The target is the protein with UniProt accession A3DCH1.

Target sequence: NDLLYERTFDEGLCFPWHTCEDSGGKCDFAVVDVPGEPGNKAFRLTVIDKGQNKWSVQMRHRGITLEQGHTYTVRFTIWSDKSCRVYAKIGQMGEPYTEYWNNNWNPFNLTPGQKLTVEQNFTMNYPTDDTCEFTFHLGGELAAGTPYYVYLDDVSLYDP

Starting nanobody sequence: QLQLVESGGGLVQPGGSLRLSCEASGFTFSSYAMGWYRQAPGKQRELVAFISSGGSTNYADSVKGRFTISRDNAKNTVYLQMNSLRPEDTAIYYCAKDRGYPHGSEDYWGKGTPVTVSS

Backbone model:
């Protein structure tokens, strides 16, 4: 089963995906058609001001429970019209902000004109935690020259 | 200090309407996204409606078409207009300022405003 409520955006819906702005970050969102792909839509983040910190601009899905001992597959397609980085993670939405998956602490590099598809597994080795979120940080040193777009599509957090 | 003060809750019959208000102080309101959450007895607090600093909105399926979130940056206030209320909307409603990771405390919320939908 997939833990995400909204995965493809193809019906024009994005709830519960939403944004976060902090420390001078500014952004907005829309669900838009993907050029050249009839019927396919994506979540488009507009990065307006990068703010001070990596977390100053986020797009995220909350309401996630990770069960101890389960191995999950995380998958998404992400791209941008500018060269930028994105730090993706799945973890606690409050203190102590434990990160259960984060691509071994490495941001992803986005190259204009290239969609990046990521697929990785991780095992939940901590006690079951119902306070989790899947989030993408795009602020601060991660950002390109604003304004620009980042697109998310076909996002999944699968529990076989 | 940062404060969020909810008001406008009360007892209402099914099919009725209420307008919740949340007055914010202690931060630059226009720079932050705001949300309305609710918590029914014995349940976890859930996001109901979200509004970005730029005015884009998102709603839970259970309230879409019935609830409208809006903001007035000049008054540092976020609103939740609740129409066609149902008994399952009974909850304490909280407005919240989302904080980013990692060094802030939890999302800030007020003390909540109770809404009871009952005949």
């Amino acid at each position: 089963n997939d833990l995400l409520y909204e995965r493809t955006f193809d019906e024009g819906l994005c709830f519960p995906w939403h944004t976060c702005e902090d420390s001078g970050g500014k952004c907005d969102f829309a669900v838009v058609d993907v050029p050249g792909e009839p019927g396919n839509k994506a979540f488009r983040l507009t990065v307006i001001d990068k703010g001070q910190n990596k977390w100053s601009v986020q797009m995220r899905h909350r309401g996630i429970t990770l069960e101890q001992g389960h191995t999950y597959t995380v998958r998404f397609t992400i791209w941008s019209d500018k060269s930028c980085r994105v730090y993706a993670k799945i973890g606690q939405m409050g203190e102590p902000y434990t990160e259960y998956w984060n691509n071994n602490w490495n941001p992803f590099n986005l190259t204009p004109g290239q969609k990046l598809t990521v697929e990785q597994n991780f095992t939940m080795n901590y006690p079951t935690d119902d306070t989790c979120e899947f989030t993408f940080h795009l602020g601060g040193e991660l950002a390109a020259g604003t304004p620009y777009y980042v697109y998310l599509d076909d996002v999944s957090l699968y529990d076989p | 200090q940062l404060q969020l003060v909810e008001s406008g809750g009360g007892l209402v019959q099914p099919g009725g309407s209420l307008r919740l208000s949340c007055e914010a102080s202690g931060f630059t309101f226009s720079s932050y996204a705001m949300g309305w959450y609710r918590q029914a007895p014995g349940k976890q607090r859930e996001l109901v409606a979200f509004i970005s600093s730029g005015g884009s909105t998102n709603y839970a399926d259970s309230v879409k078409g019935r609830f409208t979130i809006s903001r007035d940056n000049a008054k540092n206030t976020v609103y939740l207009q609740m129409n066609s209320l149902r008994p399952e909307d009974t909850a304490i409603y909280y407005c919240a300022k989302d904080r980013g990771y990692p060094h802030g405390s939890e999302d800030y919320w007020g003390k909540g405003t109770p809404v009871t939908v009952s005949s």

All structures and binding effects here are computed rather than measured, and may be mistaken.

Q: The first design changes the binder's CDR3 loop: tyrosine 101 to serine, histidine 103 to tyrosine and serine 105 to aspartate (numbering runs sequentially along each chain). The starting nanobody has no reliable modelled position on the target, so the old contacts are unknown. Would this variant be predicted to lose grip?

A: No, its predicted grip stays just as poor. It cannot be placed reliably either, and the starting nanobody remains the parent sequence.

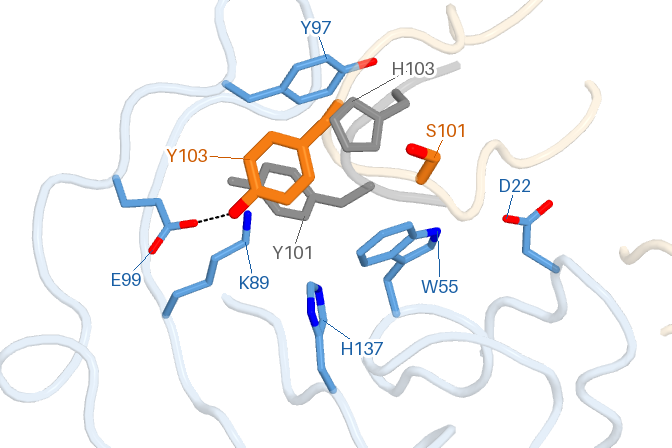
Tyrosine 101 to serine and histidine 103 to tyrosine, with old side chains gray, new ones orange and target residues, including Trp55 and Tyr97, blue. Here and below, any dashes link polar atoms that lie close in one sampled model; the discussion ignores those that don't recur across predictions.

Q: What do tyrosine 101 to threonine, histidine 103 to tryptophan and glutamate 106 to proline, all in CDR3, do to binding?

A: Nothing notable; predicted binding stays poor, with no clear docking position. The replacements are dropped.

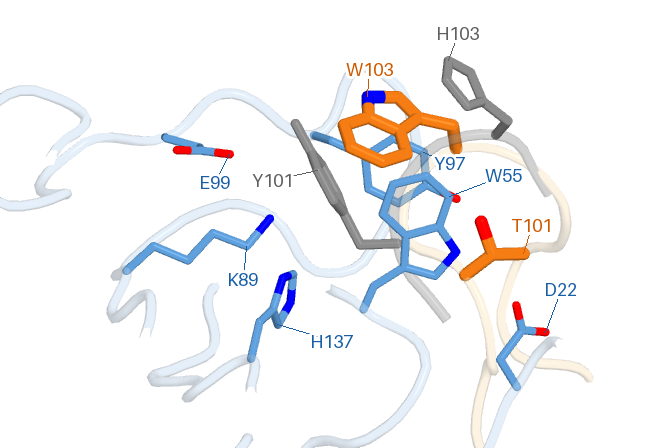
Tyrosine 101 to threonine and histidine 103 to tryptophan, with target Asp22, Trp55 and Tyr97.

Q: Does pairing tyrosine 101 to asparagine with histidine 103 to tyrosine make this binder stickier?

A: No, it is predicted to be about equally sticky, and its placement remains uncertain. The parent sequence stands.

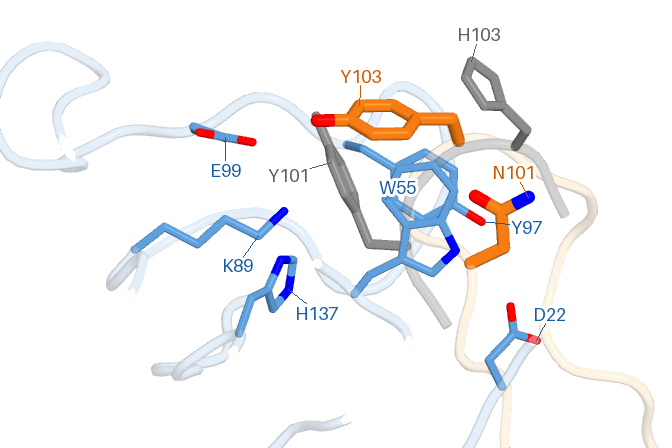
Tyrosine 101 to asparagine and histidine 103 to tyrosine, with target Trp55, Tyr97 and His137.

Q: If aspartate 61 to tyrosine, in the binder's framework, were combined with tyrosine 101 to threonine and histidine 103 to tryptophan, would the variant lose grip?

A: No, its predicted grip would tighten, and this becomes the parent sequence. There are still no trustworthy contacts to explain why. The same CDR3 pair brought no gain alongside Pro106, which hints that Tyr61 helps, although the proline could have masked a benefit.

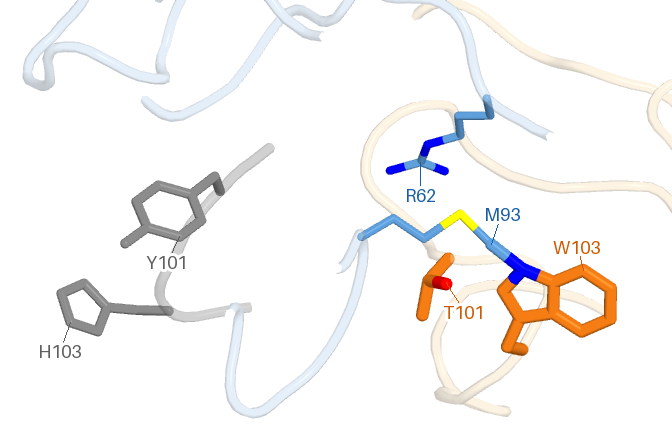
Tyrosine 101 to threonine and histidine 103 to tryptophan, with the old binder overlaid on the new pose beside target Arg62 and Met93.

Q: The parent's contacts are still unknown. What do phenylalanine 27 to arginine, in CDR1, and tyrosine 61 to aspartate do to binding?

A: They weaken predicted binding and are discarded. No dependable structure shows which is responsible.

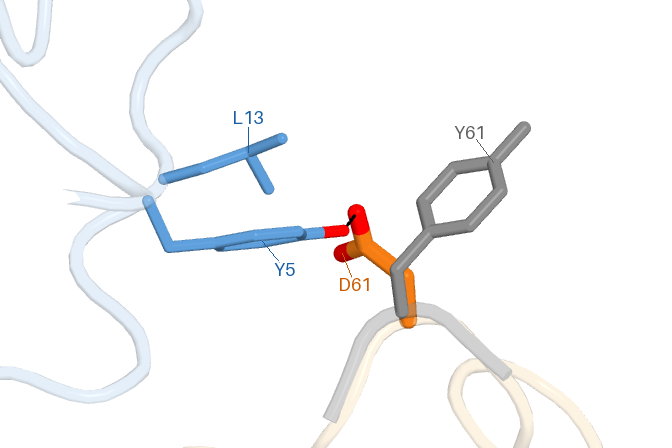
Tyrosine 61 to aspartate, with target Tyr5 and Leu13.

Q: Does tyrosine 61 to aspartate make the binder stickier when joined by alanine 96 to threonine, at the base of CDR3?

A: No, it is predicted to be less sticky, again without a settled position. The parent sequence is kept.

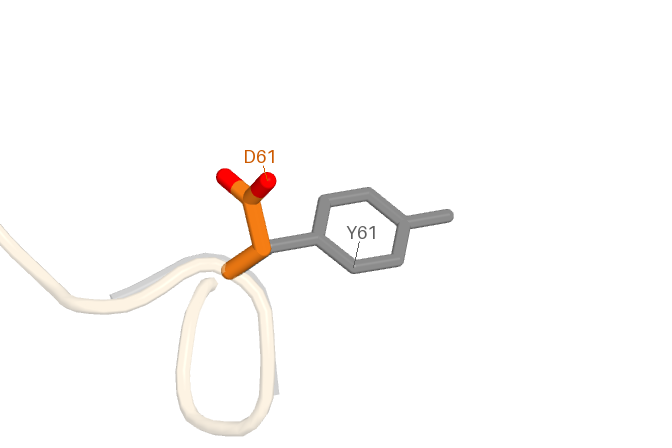
Tyrosine 61 to aspartate, with the old binder overlaid on the new pose and no target residue near enough to draw.

Q: If glycine 35 to alanine, in CDR1, were made along with tyrosine 61 to aspartate, would the binder lose grip?

A: Yes, its predicted grip would loosen, so neither is kept. The interface remains too uncertain to interpret.

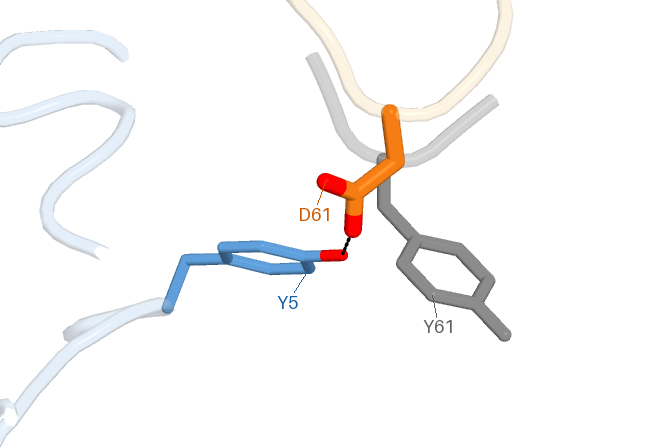
Tyrosine 61 to aspartate, with target Tyr5.

Q: What do tyrosine 61 to aspartate and tryptophan 103 to phenylalanine, a smaller aromatic in CDR3, do to binding?

A: They weaken computed binding, leaving the parent sequence unchanged. Contacts offer no explanation, but every design that restores Asp61 has fallen behind. That suggests tyrosine is preferable there, though the reversal never comes alone.

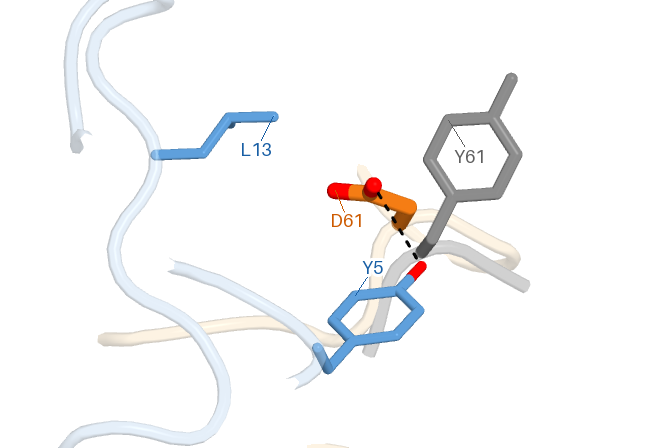
Tyrosine 61 to aspartate, shown with Tyr5 and Leu13 of the target.

Q: The binder's Ala33 sits in CDR1, with no contacts that can be assigned. Does alanine 33 to serine make it stickier?

A: Yes, it is predicted to be stickier, and it becomes the parent sequence. The binder now has a credible position, with Ser33 hydrogen bonding to target Glu21. This replacement comes alone, so it earns the credit. Serine adds little bulk, and its hydroxyl probably helps anchor the binder by giving the glutamate a partner that alanine cannot supply.

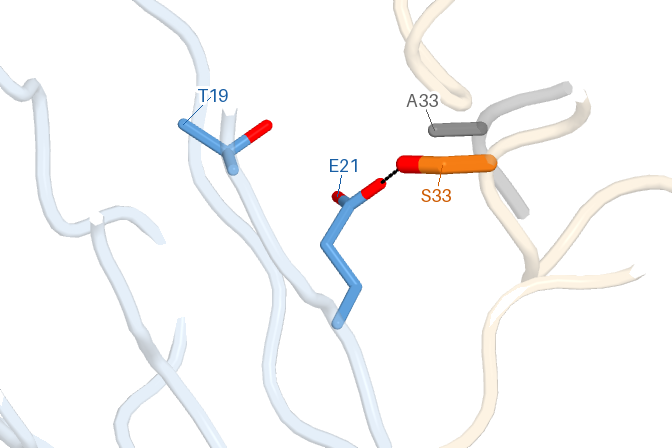
Alanine 33 to serine, with target Thr19 and Glu21.

Q: Binder Ser33 bonds to target Glu21, Tyr61 grazes target Tyr5, and Lys97 in CDR3 has no lasting contact. With serine 33 to alanine, tyrosine 61 to aspartate and lysine 97 to arginine, would the binder lose grip?

A: Yes, its predicted grip would loosen greatly, and the design is set aside. Its placement becomes uncertain again, plausibly in part because the bond to Glu21 is gone.

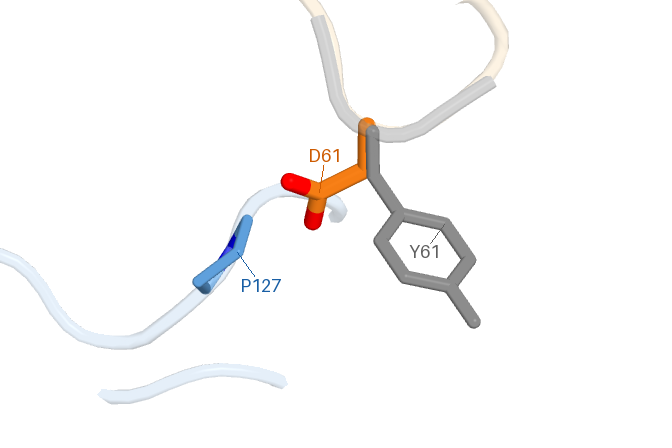
Tyrosine 61 to aspartate, with the old binder overlaid on the new pose beside target Pro127.

Q: Binder Thr101 only brushes target Trp55, Tyr97 and His137. What does threonine 101 to serine do to binding, together with serine 33 to alanine and tyrosine 61 to aspartate, beside target Glu21 and Tyr5 respectively?

A: The combination sharply weakens predicted binding and is dropped. No reliable docking position remains. Losing the Ser33 hydroxyl is again a likely contributor, and the effect of trimming Thr101 cannot be separated out.

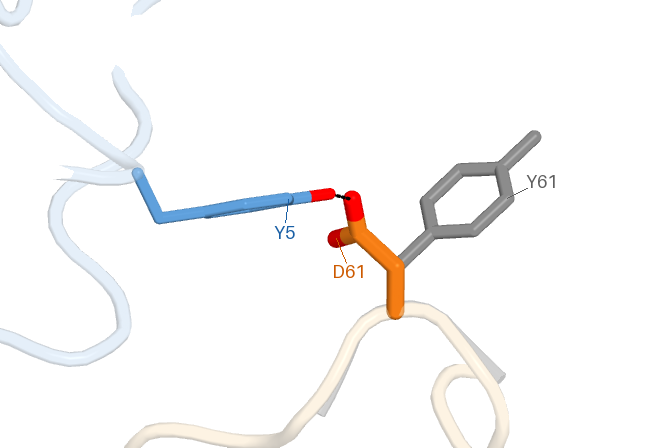
Tyrosine 61 to aspartate, alongside target Tyr5.

Q: Binder Gly35 makes no consistent target contact. Does glycine 35 to asparagine make the binder stickier when serine 33 to alanine and tyrosine 61 to aspartate also change the partners of target Glu21 and Tyr5?

A: No, it is predicted to be far less sticky, and the parent sequence stays. The binder again loses its defined position. The reversals at 33 and 61 could account for that, so little can be inferred about Asn35.

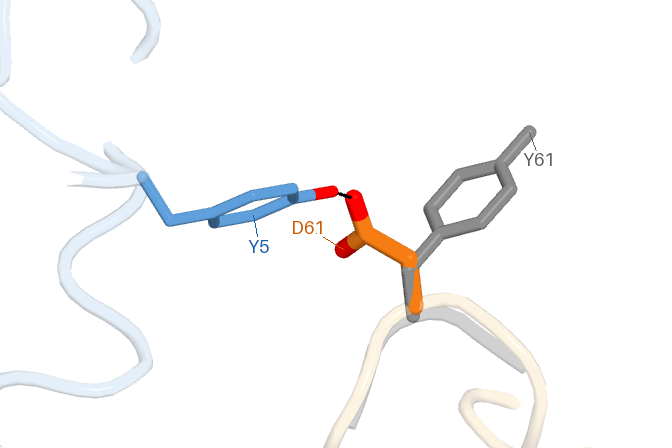
Tyrosine 61 to aspartate, drawn with the target's Tyr5.

Q: In CDR2, binder Asn58 rests against target Phe15 and Phe29 and hydrogen bonds to the backbone of Trp17. In CDR3, Ser105 hydrogen bonds to target Arg60, Arg62 and Glu133. With asparagine 58 to threonine and serine 105 to isoleucine, would the binder lose grip?

A: No, its predicted grip would tighten greatly, making this the parent sequence. Thr58 stays against both phenylalanines and now hydrogen bonds to the backbone of target Phe15. Ile105 nestles against target Cys20, Asp22 and Trp55, while its backbone hydrogen bonds to target Tyr97.

Other contacts shift too. Binder Ser52 now lies against target Phe29, binder Ser56 hydrogen bonds to that residue's backbone, and binder Lys64 meets target Leu13. Binder Pro102 loses its contact with target Trp55.

Isoleucine probably buries nonpolar surface, which can be worth more than hydrogen bonds that compete with water, and the compact threonine may seat CDR2 more snugly. Because the replacements arrive together, neither can claim the gain alone.

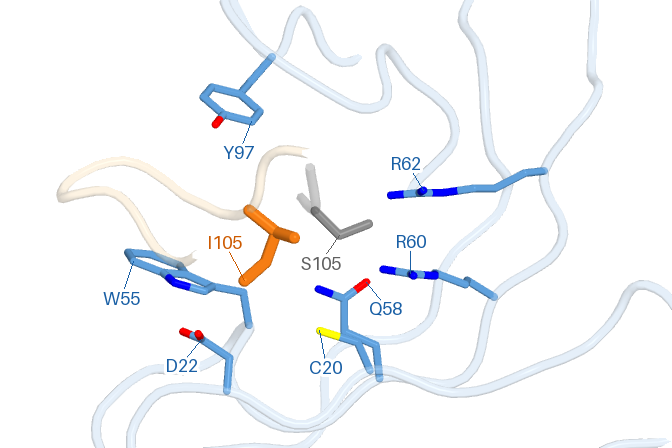
Serine 105 to isoleucine, with target Cys20, Asp22, Trp55, Arg60, Arg62 and Tyr97.

Q: Binder Thr58 touches target Phe15 and Phe29 and bonds to the former's backbone. Its CDR2 neighbor Tyr59 skims Phe15, while binder Trp103 leans on target Tyr97. What do threonine 58 to tyrosine, tyrosine 59 to isoleucine and tryptophan 103 to leucine do to binding?

A: They greatly weaken predicted binding, and none is kept. The binder can no longer be placed with confidence. Tyrosine may be too bulky at 58, and leucine may be a poor substitute for tryptophan's broad ring, but the individual effects are unresolved.

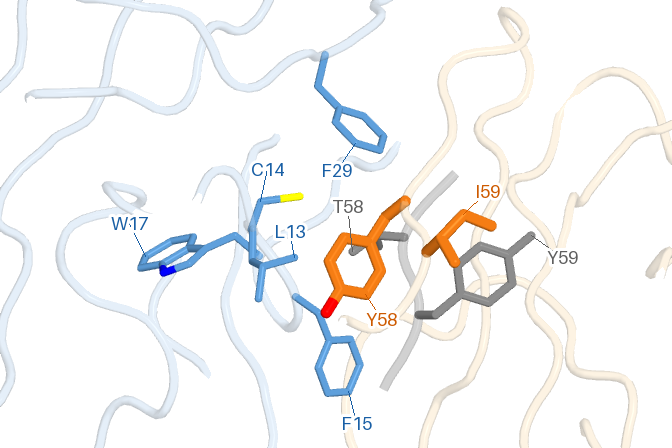
Threonine 58 to tyrosine and tyrosine 59 to isoleucine, with target Phe15, Trp17 and Phe29.

The best design overall carries alanine 33 to serine, asparagine 58 to threonine, aspartate 61 to tyrosine, tyrosine 101 to threonine, histidine 103 to tryptophan and serine 105 to isoleucine. It is predicted to bind far better than the start, through a confidently modelled interface.

Its sequence: QLQLVESGGGLVQPGGSLRLSCEASGFTFSSYSMGWYRQAPGKQRELVAFISSGGSTTYAYSVKGRFTISRDNAKNTVYLQMNSLRPEDTAIYYCAKDRGTPWGIEDYWGKGTPVTVSS

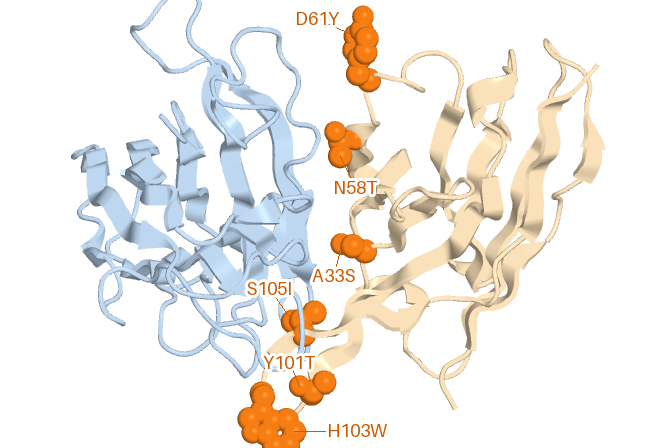
The whole final complex, with the target pale blue, the binder pale orange and side chains that differ from the start as orange spheres.

So what does this target want? The predictions favor a small hydrogen bond donor at binder position 33, facing target Glu21, which binder Ser53 also engages. As a pair, they favor compact threonine at 58, against target Phe15 and Phe29, and hydrophobic isoleucine at 105, against target Cys20 and Trp55.

Several unchanged binder residues support the modelled interface. Leu47, Phe50 and Ala60 supply nonpolar surface around target Phe15, His18 and Phe29. Binder Ser52 and Ser56 hydrogen bond to target Asp28, as binder Gln44 does to target Asp130. Acidic Asp98 and Asp107 in CDR3 form salt bridges with target Arg60 and Arg62, respectively.

More tentatively, the predictions favor keeping binder Trp103 against target Tyr97, and keeping binder Tyr61, whose apparent benefit the contacts do not explain. They argue against restoring Ala33 or Asp61, and against combining a bulky ring at 58 with aliphatic side chains at 59 and 103.